The target is a bacterial DUF1905 domain-containing protein.

Target sequence: MKPYKGKQLLQKLEPRKGAYYYILVPAATVAKMPQQKRTRLLCTIDGKVGYRCGLNHMGDGDFFIIVSTKNLNAIGKKEGDIISFVLTIDENPLGVEMPEVLEALLTQDEDAMSAYNKLTDGKKRSLMYYIIRFKDVDKQVKAATDFLSGRVVPGKKS

Starting minibinder sequence: SELREAFFEYFSIKLRARGVEPTPEILERLYAILIENILKKPLGEILAKIEAEIAALAPPGIPPRPIGRRGRHALLTFQENFEAELDRLRRALQ

A model of the two together, with the target as the first chain:
Amino acid sequence: MKPYKGKQLLQKLEPRKGAYYYILVPAATVAKMPQQKRTRLLCTIDGKVGYRCGLNHMGDGDFFIIVSTKNLNAIGKKEGDIISFVLTIDENPLGVEMPEVLEALLTQDEDAMSAYNKLTDGKKRSLMYYIIRFKDVDKQVKAATDFLSGRVVPGKKS
Amino acid sequence: SELREAFFEYFSIKLRARGVEPTPEILERLYAILIENILKKPLGEILAKIEAEIAALAPPGIPPRPIGRRGRHALLTFQENFEAELDRLRRALQ
Repeated sequence: MKPYKGKQLLQKLEPRKGAYYYILVPAATVAKMPQQKRTRLLCTIDGKVGYRCGLNHMGDGDFFIIVSTKNLNAIGKKEGDIISFVLTIDENPLGVEMPEVLEALLTQDEDAMSAYNKLTDGKKRSLMYYIIRFKDVDKQVKAATDFLSGRVVPGKKS
Repeated sequence: SELREAFFEYFSIKLRARGVEPTPEILERLYAILIENILKKPLGEILAKIEAEIAALAPPGIPPRPIGRRGRHALLTFQENFEAELDRLRRALQ
């Protein structure tokens, strides 16, 4: 899917809606997203800051994403400035970075990839948290293979 | 021009949201502020000047209405045309 990108005048929402800075995302753009209004996104502003975000409904068919004042201050932008943005689909919407060990395993083992893809989002998160509990690469590999084979407590085979 | 048309569309919505009938005379006066400042000030500063003019025209005691979805899309169109015109003017000065 192509990135959604553009420039927008930086504005605040109405005070009734919390007065957040925002980027407008039209209904037609959201309709093309893989999970529509539930799609998790990565927003990059001015090529300088990036953050994970979701879509919020305007109440009339359009959507918006929130832009924090922390991120705006970090790049010297304020109300009235024009910001450039790029929205891409967050392929890891769980907010957890995929461990390198897991990425390598899934790339080289078709059975591991199949097992991983059958997991719910909650179990994918559990897998990632389980792996990163270990600092040693060998232990991380064992943790990943045990989990995907079902050998993790409550036990499973590889 | 495309900028003028987009400006008139957006600011007609803004004026009505503030209880002001958008006559050609009012729209031309506001547009003059934009054109006078397009190469001198950031868009947000120009818009603040224009909002001050609209506030001076607005009936007292009437809170502004939201501009709605049509107004938000008109603003996007206006902003795109503003950027295009500004780029064109800057290139012409080189």

All structures and binding outcomes here are computed predictions, not measurements.

## Round 1: Along helix 4

Problem: Binder helix 4 takes Arg69Asn, Arg72Gln, Leu75Lys and Gln79Phe. Both arginines form salt bridges with target Asp62, and Arg72 also pairs with Asp60. Leu75 grazes target Gln11, while Gln79 rests on Gln8 and Leu9. Is the predicted effect on affinity enhancing, neutral or detrimental?

Solution: Strongly detrimental, with no reliable binding pose predicted. Losing the salt bridges is a plausible cause. The starting design remains the baseline.

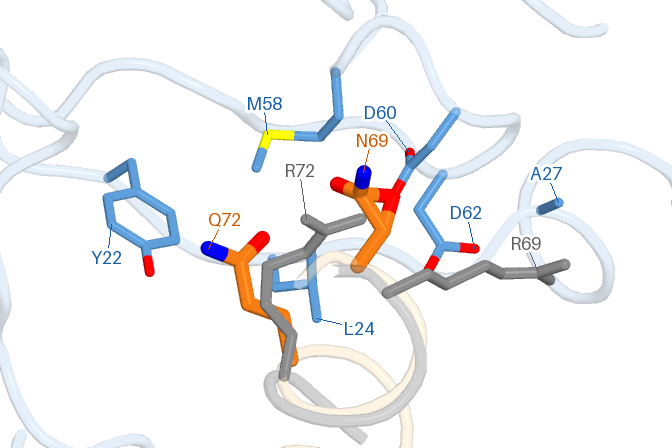
Arg72Gln and Arg69Asn near target Asp60 and Asp62, with old side chains gray, new ones orange and target residues blue. Throughout, dashed lines are the polar contacts of just the one model drawn; the text counts only contacts that most of the models share.

## Round 2: Lysine for arginine

Problem: In binder helix 3, Leu43 touches target Leu9 and Gly44 makes a backbone hydrogen bond to target Gly80. What would you expect from Leu43Arg and Gly44Ala, together with Arg72Lys and Gln79Leu in helix 4?

Solution: Much weaker predicted binding, and an uncertain pose. Lysine keeps the charge but may not span two aspartates as arginine's forked tip can. The other edits could also be responsible.

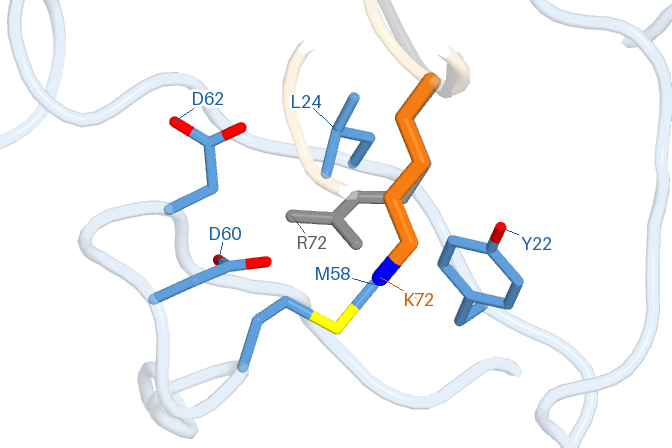
Arg72Lys, overlaid on the baseline pose, near target Asp60 and Asp62.

## Round 3: Scattered positions

Problem: Binder Ile38, in helix 2, has no steady target contact. Loop residue Pro66 touches target Glu14, His73 hydrogen-bonds to target Asp62, and Glu83 meets target Ile82. Is the Ile38Arg, Pro66Gly, His73Arg and Glu83Phe variant predicted to bind better?

Solution: No, it is predicted to be far worse and cannot be placed reliably. Arginine may not reproduce histidine's hydrogen bond, and glycine may loosen the loop.

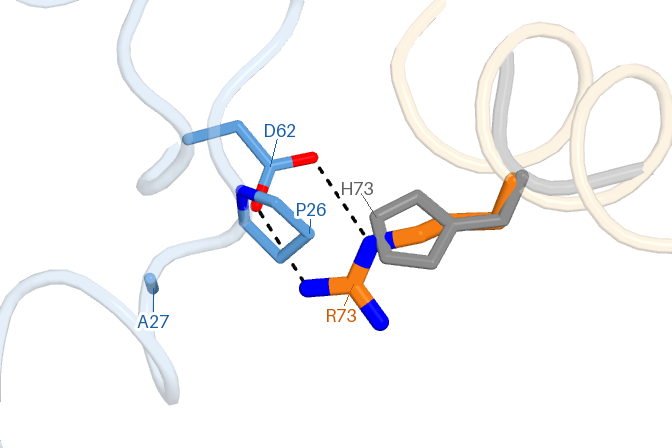
His73Arg beside target Pro26, Ala27 and Asp62.

## Round 4: Branching in the helix

Problem: The binder takes Gly44Ala, Arg69Tyr, Leu75Ile and Leu76Ile. Arg69 pairs with target Asp62, and Leu76 lies against the target's strand residues Gln8 and Leu24. How would you classify the effect on affinity?

Solution: Predicted to be very detrimental, leaving no convincing complex. Tyrosine cannot form the salt bridge, and isoleucine, which branches close to the backbone, may suit helix 4 less well.

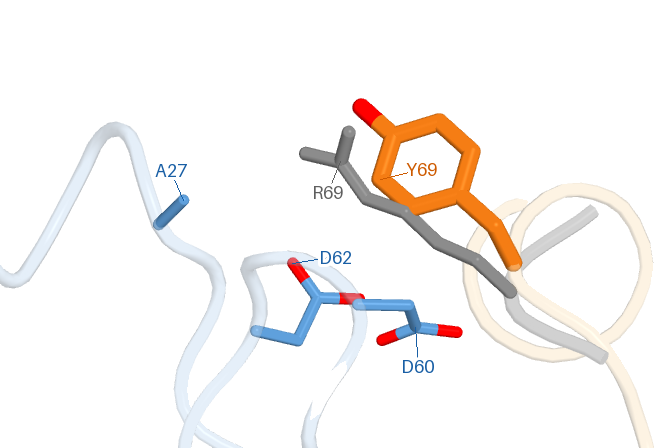
Arg69Tyr near target Ala27, Asp60 and Asp62.

## Round 5: A ring at position 75

Problem: Binder Leu75, in helix 4, only brushes target Gln11. What, if anything, would you expect Leu75Phe to do to binding?

Solution: Probably nothing, as predicted binding is about the same. The ring reaches target Leu9, but that hydrophobic contact apparently adds little by itself. The edit is not kept.

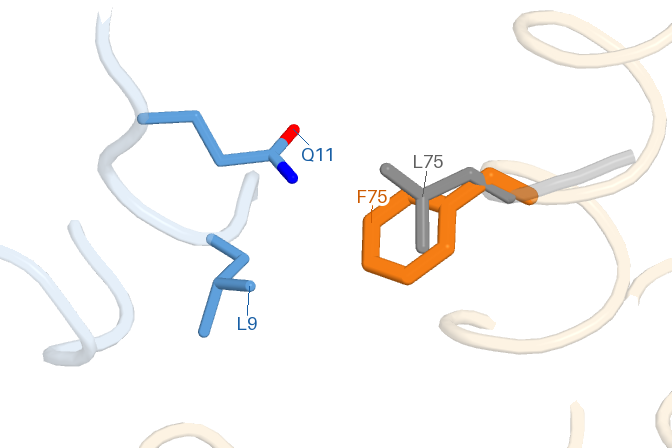
Leu75Phe beside target Leu9 and Gln11.

## Round 6: From loop into helix

Problem: Binder Pro66 meets target Glu14, and its loop neighbor Gly68 skims Asp60. Arg69 pairs with target Asp62, while Leu76 touches Gln8 and Leu24. Are Pro66Glu, Gly68Phe, Arg69His and Leu76Phe predicted to make a better binder?

Solution: No, a far worse one, with no dependable pose predicted. Adding an acid and removing an arginine probably suits these acidic target loops poorly.

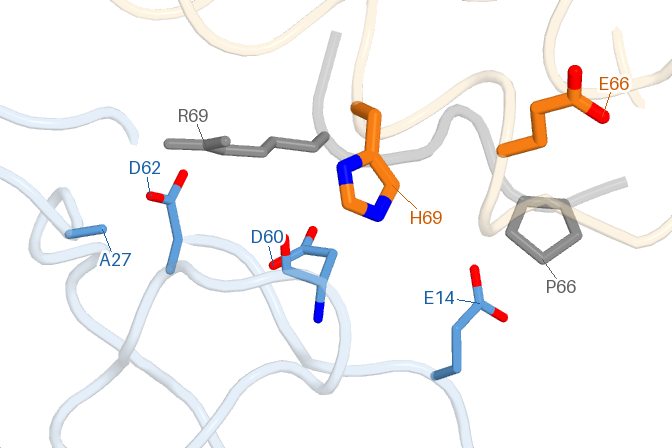
Arg69His and Pro66Glu near target Glu14, Asp60 and Asp62.

## Round 7: Facing the strands

Problem: The binder takes Leu43Tyr, Gly44Arg, Leu75Phe and Gln79Met. Leu43 and Gln79 both touch target Leu9, and Gly44 bonds to target Gly80. Is this enhancing, neutral or detrimental?

Solution: Detrimental to predicted affinity. Tyr43 meets target Lys7 and Ile82, Phe75 meets Gln8 and Leu9, and Met79 meets Lys7. Binder Leu76 gains target Pro26, while Pro66 loses Glu14. Arg44 sits near target Lys77, so repulsion and the lost backbone bond may outweigh the new packing.

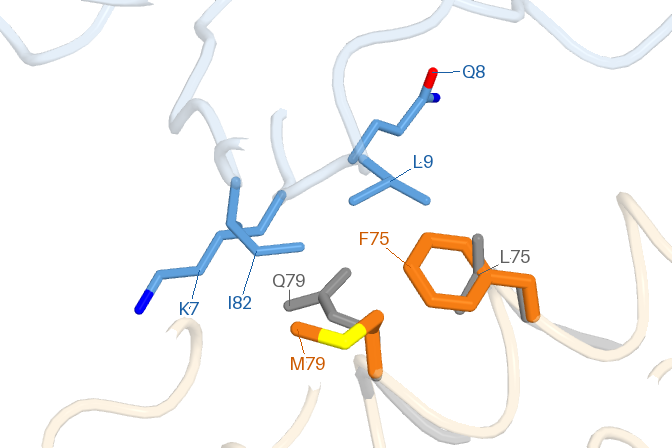
Gln79Met and Leu75Phe near target Lys7, Gln8 and Leu9, with the old binder overlaid on the new pose.

## Round 8: Tryptophan at position 72

Problem: Binder Arg72 lies against target Leu24 and Met58 while pairing with Asp60 and Asp62. What would you expect Arg72Trp alone to do?

Solution: Weaken predicted binding greatly, leaving the pose unresolved. Tryptophan offers ample packing surface but no charge, which suggests that the salt bridges matter, although its bulk could also interfere.

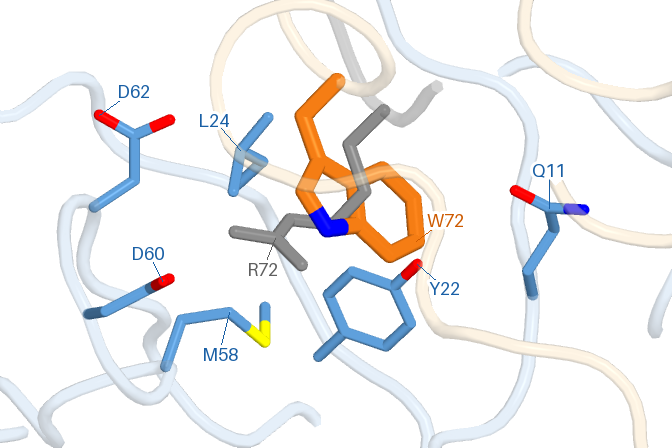
Arg72Trp among target Leu24, Met58, Asp60 and Asp62.

## Round 9: Leucine at position 72

Problem: Arg72Leu puts a smaller hydrophobic side chain at the same binder site, facing target Leu24, Met58 and the aspartates. Is this variant predicted to bind better?

Solution: No, it is predicted to be far worse, again without a trustworthy pose. Bulk alone cannot explain both results, so the missing charged tip is the likelier common cause.

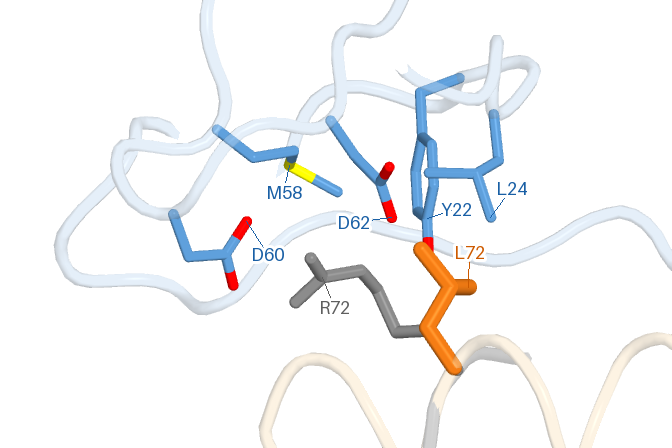
Arg72Leu, overlaid on the baseline pose, near target Leu24, Met58, Asp60 and Asp62.

## Round 10: Charges and rings

Problem: The binder edits are Leu43Asp, Pro66Tyr, Arg69Asn and Arg72Phe. The old residues contact target Leu9, Glu14 and the aspartate loop. How would you classify their effect on affinity?

Solution: Severely detrimental in the prediction, with no clear docking arrangement. Both arginines are gone, and placing an acid beside hydrophobic target Leu9 may add to the cost.

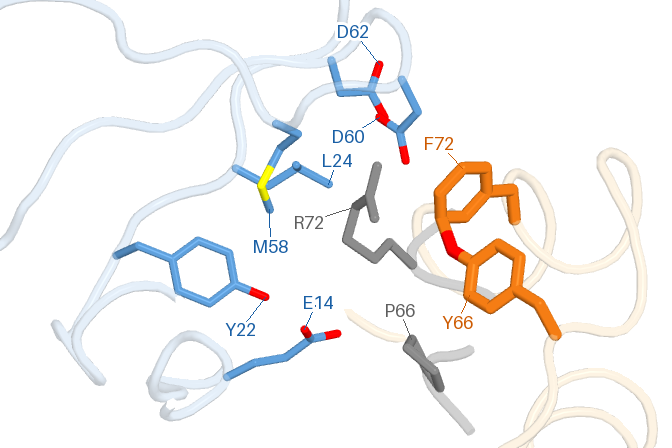
Arg72Phe and Pro66Tyr, overlaid on the baseline pose, near target Glu14, Asp60 and Asp62.

## Round 11: Across the interface

Problem: Binder Pro66 and Glu83 touch target Glu14 and Ile82 respectively, while Arg69 and Arg72 engage the aspartates. What would you expect from Pro66Glu, Arg69Tyr, Arg72Phe and Glu83Gln?

Solution: Far weaker predicted binding and no settled pose. Aromatic rings probably cannot stand in for the salt bridges, and Glu66 may repel target Glu14.

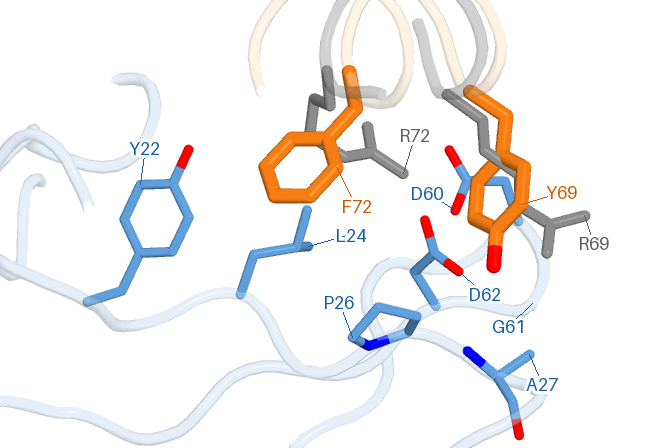
Arg72Phe and Arg69Tyr, overlaid on the baseline pose, near target Leu24, Asp60 and Asp62.

## Round 12: Hydrophobic swaps

Problem: In binder helix 3, Gly44 bonds to target Gly80 and Leu47 grazes Leu9. In helix 4, Leu76 and Gln79 share target Gln8. Is the Gly44Met, Leu47Phe, Leu76Met and Gln79Phe variant predicted to bind better?

Solution: No, predicted worse. Met44 hardly reaches target Gly80, and Phe47 has no steady partner. Met76 shifts to target Pro26, Phe79 shifts to Ile82, and Pro66 loses Glu14. The new contacts seem not to repay those lost along the strands.

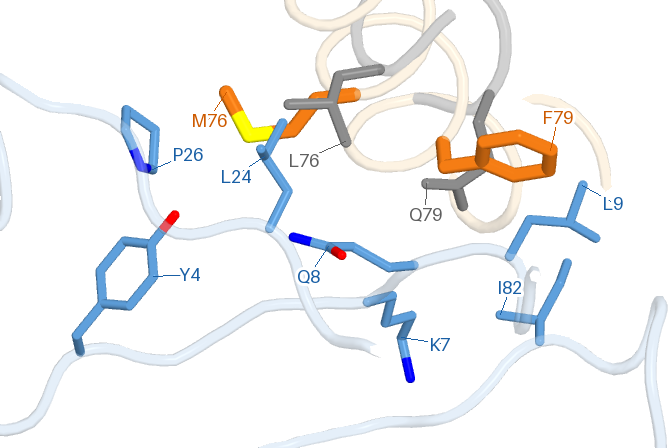
Gln79Phe and Leu76Met near target Gln8, Leu24, Pro26 and Ile82.

## Round 13: Alanines and phenylalanines

Problem: The binder takes Gly44Ala, Ile62Ala, Leu75Phe and Gln79Phe. Loop residue Ile62 has no steady target contact, while the others meet target Gly80, Gln11 (faintly), Gln8 and Leu9. Is this enhancing, neutral or detrimental?

Solution: Predicted to be enhancing, and all four edits enter the baseline. Ala44 rests on target Gly80 in place of the hydrogen bond, Phe75 covers Leu9, and Phe79 spans Lys7, Gln8 and Ile82. Binder Pro66 loses its packing against target Glu14.

Broader coverage of the strands may explain the gain, but no single edit can take the credit. Leu75Phe alone is neutral, and Gly44Ala and Gln79Phe also appear in poorer variants.

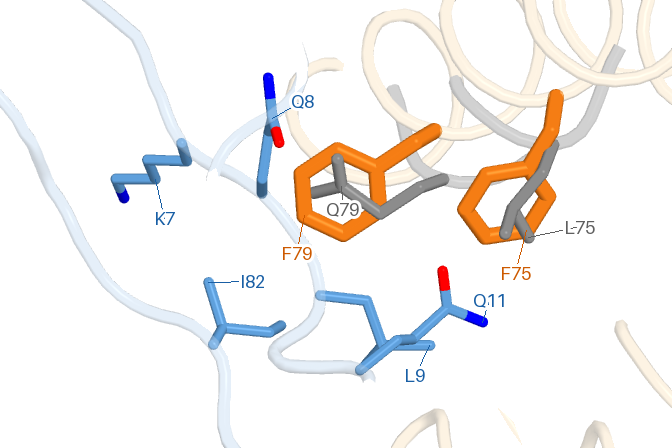
Gln79Phe and Leu75Phe beside target Lys7, Gln8, Leu9 and Ile82.

## Round 14: Leucine at position 83

Problem: In the new baseline, Glu83 on binder helix 4 forms a salt bridge with target Lys7. What would you expect Glu83Leu to do?

Solution: Strengthen predicted binding, so it joins the baseline. Leu83 lies against target Lys7, and binder Phe79 now reaches target Leu9 too. Lysine's long hydrocarbon stem can serve as a packing surface. That may be worth more here than a salt bridge, whose charges must give up some contact with water.

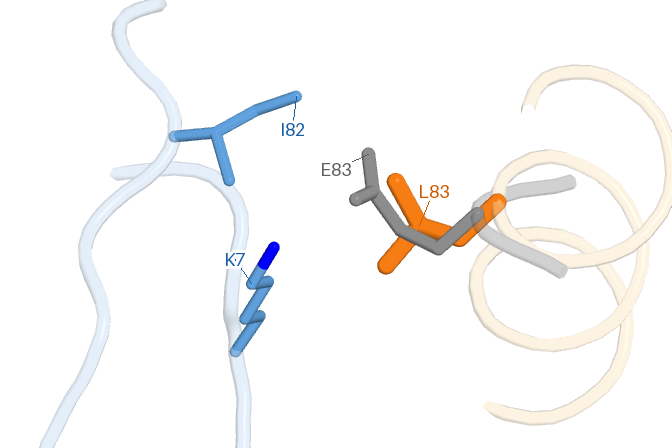
Glu83Leu beside target Lys7 and Ile82.

## Round 15: Helices 3 and 4

Problem: Binder Leu43 now only skims target Leu9, which Phe75 covers. Arg72 holds the target's aspartates, and Leu83 meets its Lys7. Is the Leu43Phe, Arg72Gln, Phe75Ile and Leu83Met variant predicted to bind better?

Solution: No, predicted far worse, and its placement is uncertain. Losing Arg72 is the leading suspect, given the single edits at that position.

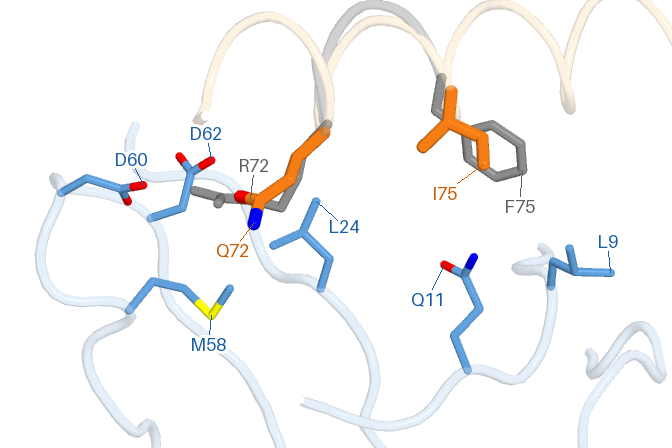
Arg72Gln and Phe75Ile, overlaid on the baseline pose, near target Leu9, Asp60 and Asp62.

## Round 16: Side-chain size

Problem: The binder takes Leu47Lys, Leu76Val, Phe79Leu and Leu83Ala. Leu47 brushes target Leu9, while the others cover target Lys7, Gln8, Leu9, Leu24 and Ile82. How would you classify the effect on affinity?

Solution: Predicted to be highly detrimental, with no credible pose despite intact arginines. The smaller helix 4 side chains probably leave gaps against the strands, suggesting that charge pairing is not enough.

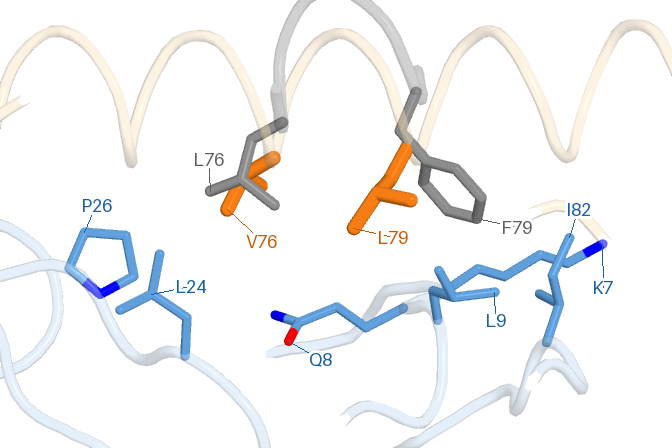
Phe79Leu and Leu76Val near target Gln8, Leu9, Leu24 and Ile82.

## Round 17: Polar side chains

Problem: Binder Pro66 grazes target Glu14, His73 hydrogen-bonds to Asp62, Leu76 meets Gln8 and Leu24, and Leu83 meets Lys7. What would you expect from Pro66Thr, His73Ser, Leu76Asn and Leu83His?

Solution: Much weaker predicted binding, without a well-defined complex. Serine may be too short to reach target Asp62, and polar replacements for the leucines likely erode the packing.

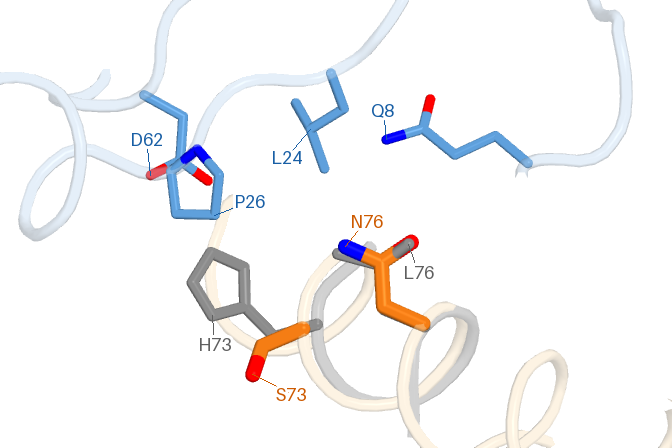
Leu76Asn and His73Ser near target Gln8, Leu24, Pro26 and Asp62.

## Round 18: Rearranging positive charge

Problem: Binder Arg69 and His73 engage target Asp62, while Leu76 and Leu83 lie on the target's strands. Is the Arg69Lys, His73Arg, Leu76Gln and Leu83Lys variant predicted to bind better?

Solution: No, predicted far worse, and the pose changes. Lys69 and Arg73 have no steady partners. Gln76 meets target Val141 and Thr145, while Lys83 pairs with target Glu100 and touches Val137. These contacts lie elsewhere and do not explain why the original site is lost.

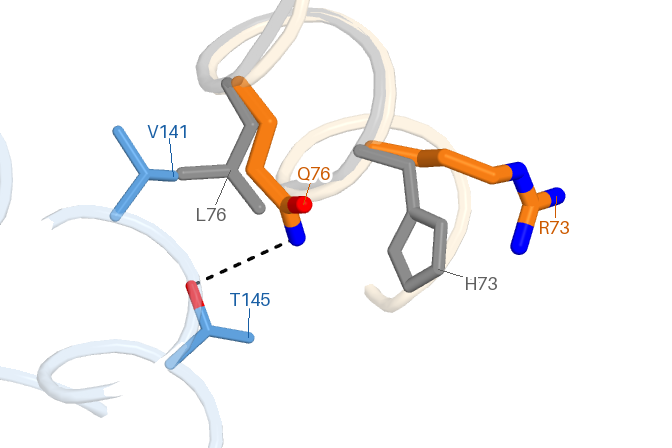
Leu76Gln and His73Arg with target Val141 and Thr145, the old binder overlaid on the new pose.

## What this target wants

The best design is the round 14 baseline, carrying Gly44Ala, Ile62Ala, Leu75Phe, Gln79Phe and Glu83Leu. It is predicted to bind far better than the start, with a confidently modelled interface.

Final sequence: SELREAFFEYFSIKLRARGVEPTPEILERLYAILIENILKKPLAEILAKIEAEIAALAPPGAPPRPIGRRGRHAFLTFFENFLAELDRLRRALQ

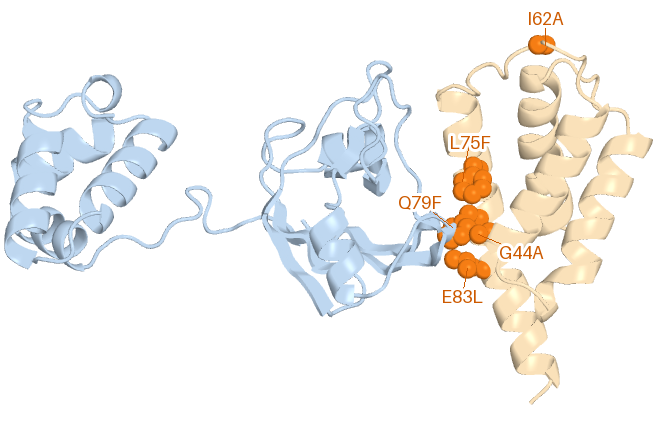
The final complex, with the target pale blue, the binder pale orange and side chains that differ from the start as orange spheres.

The predictions favor a binder whose helix 4 does two jobs. Facing the target's acidic loop, it offers Arg72 to Asp60 and Asp62, with Arg69 and His73 also engaging Asp62. The evidence is firmest for Arg72, since the other two change only alongside further edits.

Facing the target's strands, it offers sizeable hydrophobic side chains: Phe75 on Leu9, Leu76 on Gln8 and Leu24, Phe79 across Lys7, Gln8, Leu9 and Ile82, and Leu83 on Lys7. Only Leu83 shows a benefit as a single edit. From helix 3, small Ala44 fits against target Gly80.

Above all, the predictions argue against trading Arg72 for a hydrophobic residue. More tentatively, they disfavor bulk at binder position 44, an acid at 66, replacing Leu76, and making the strand-facing side chains smaller or more polar.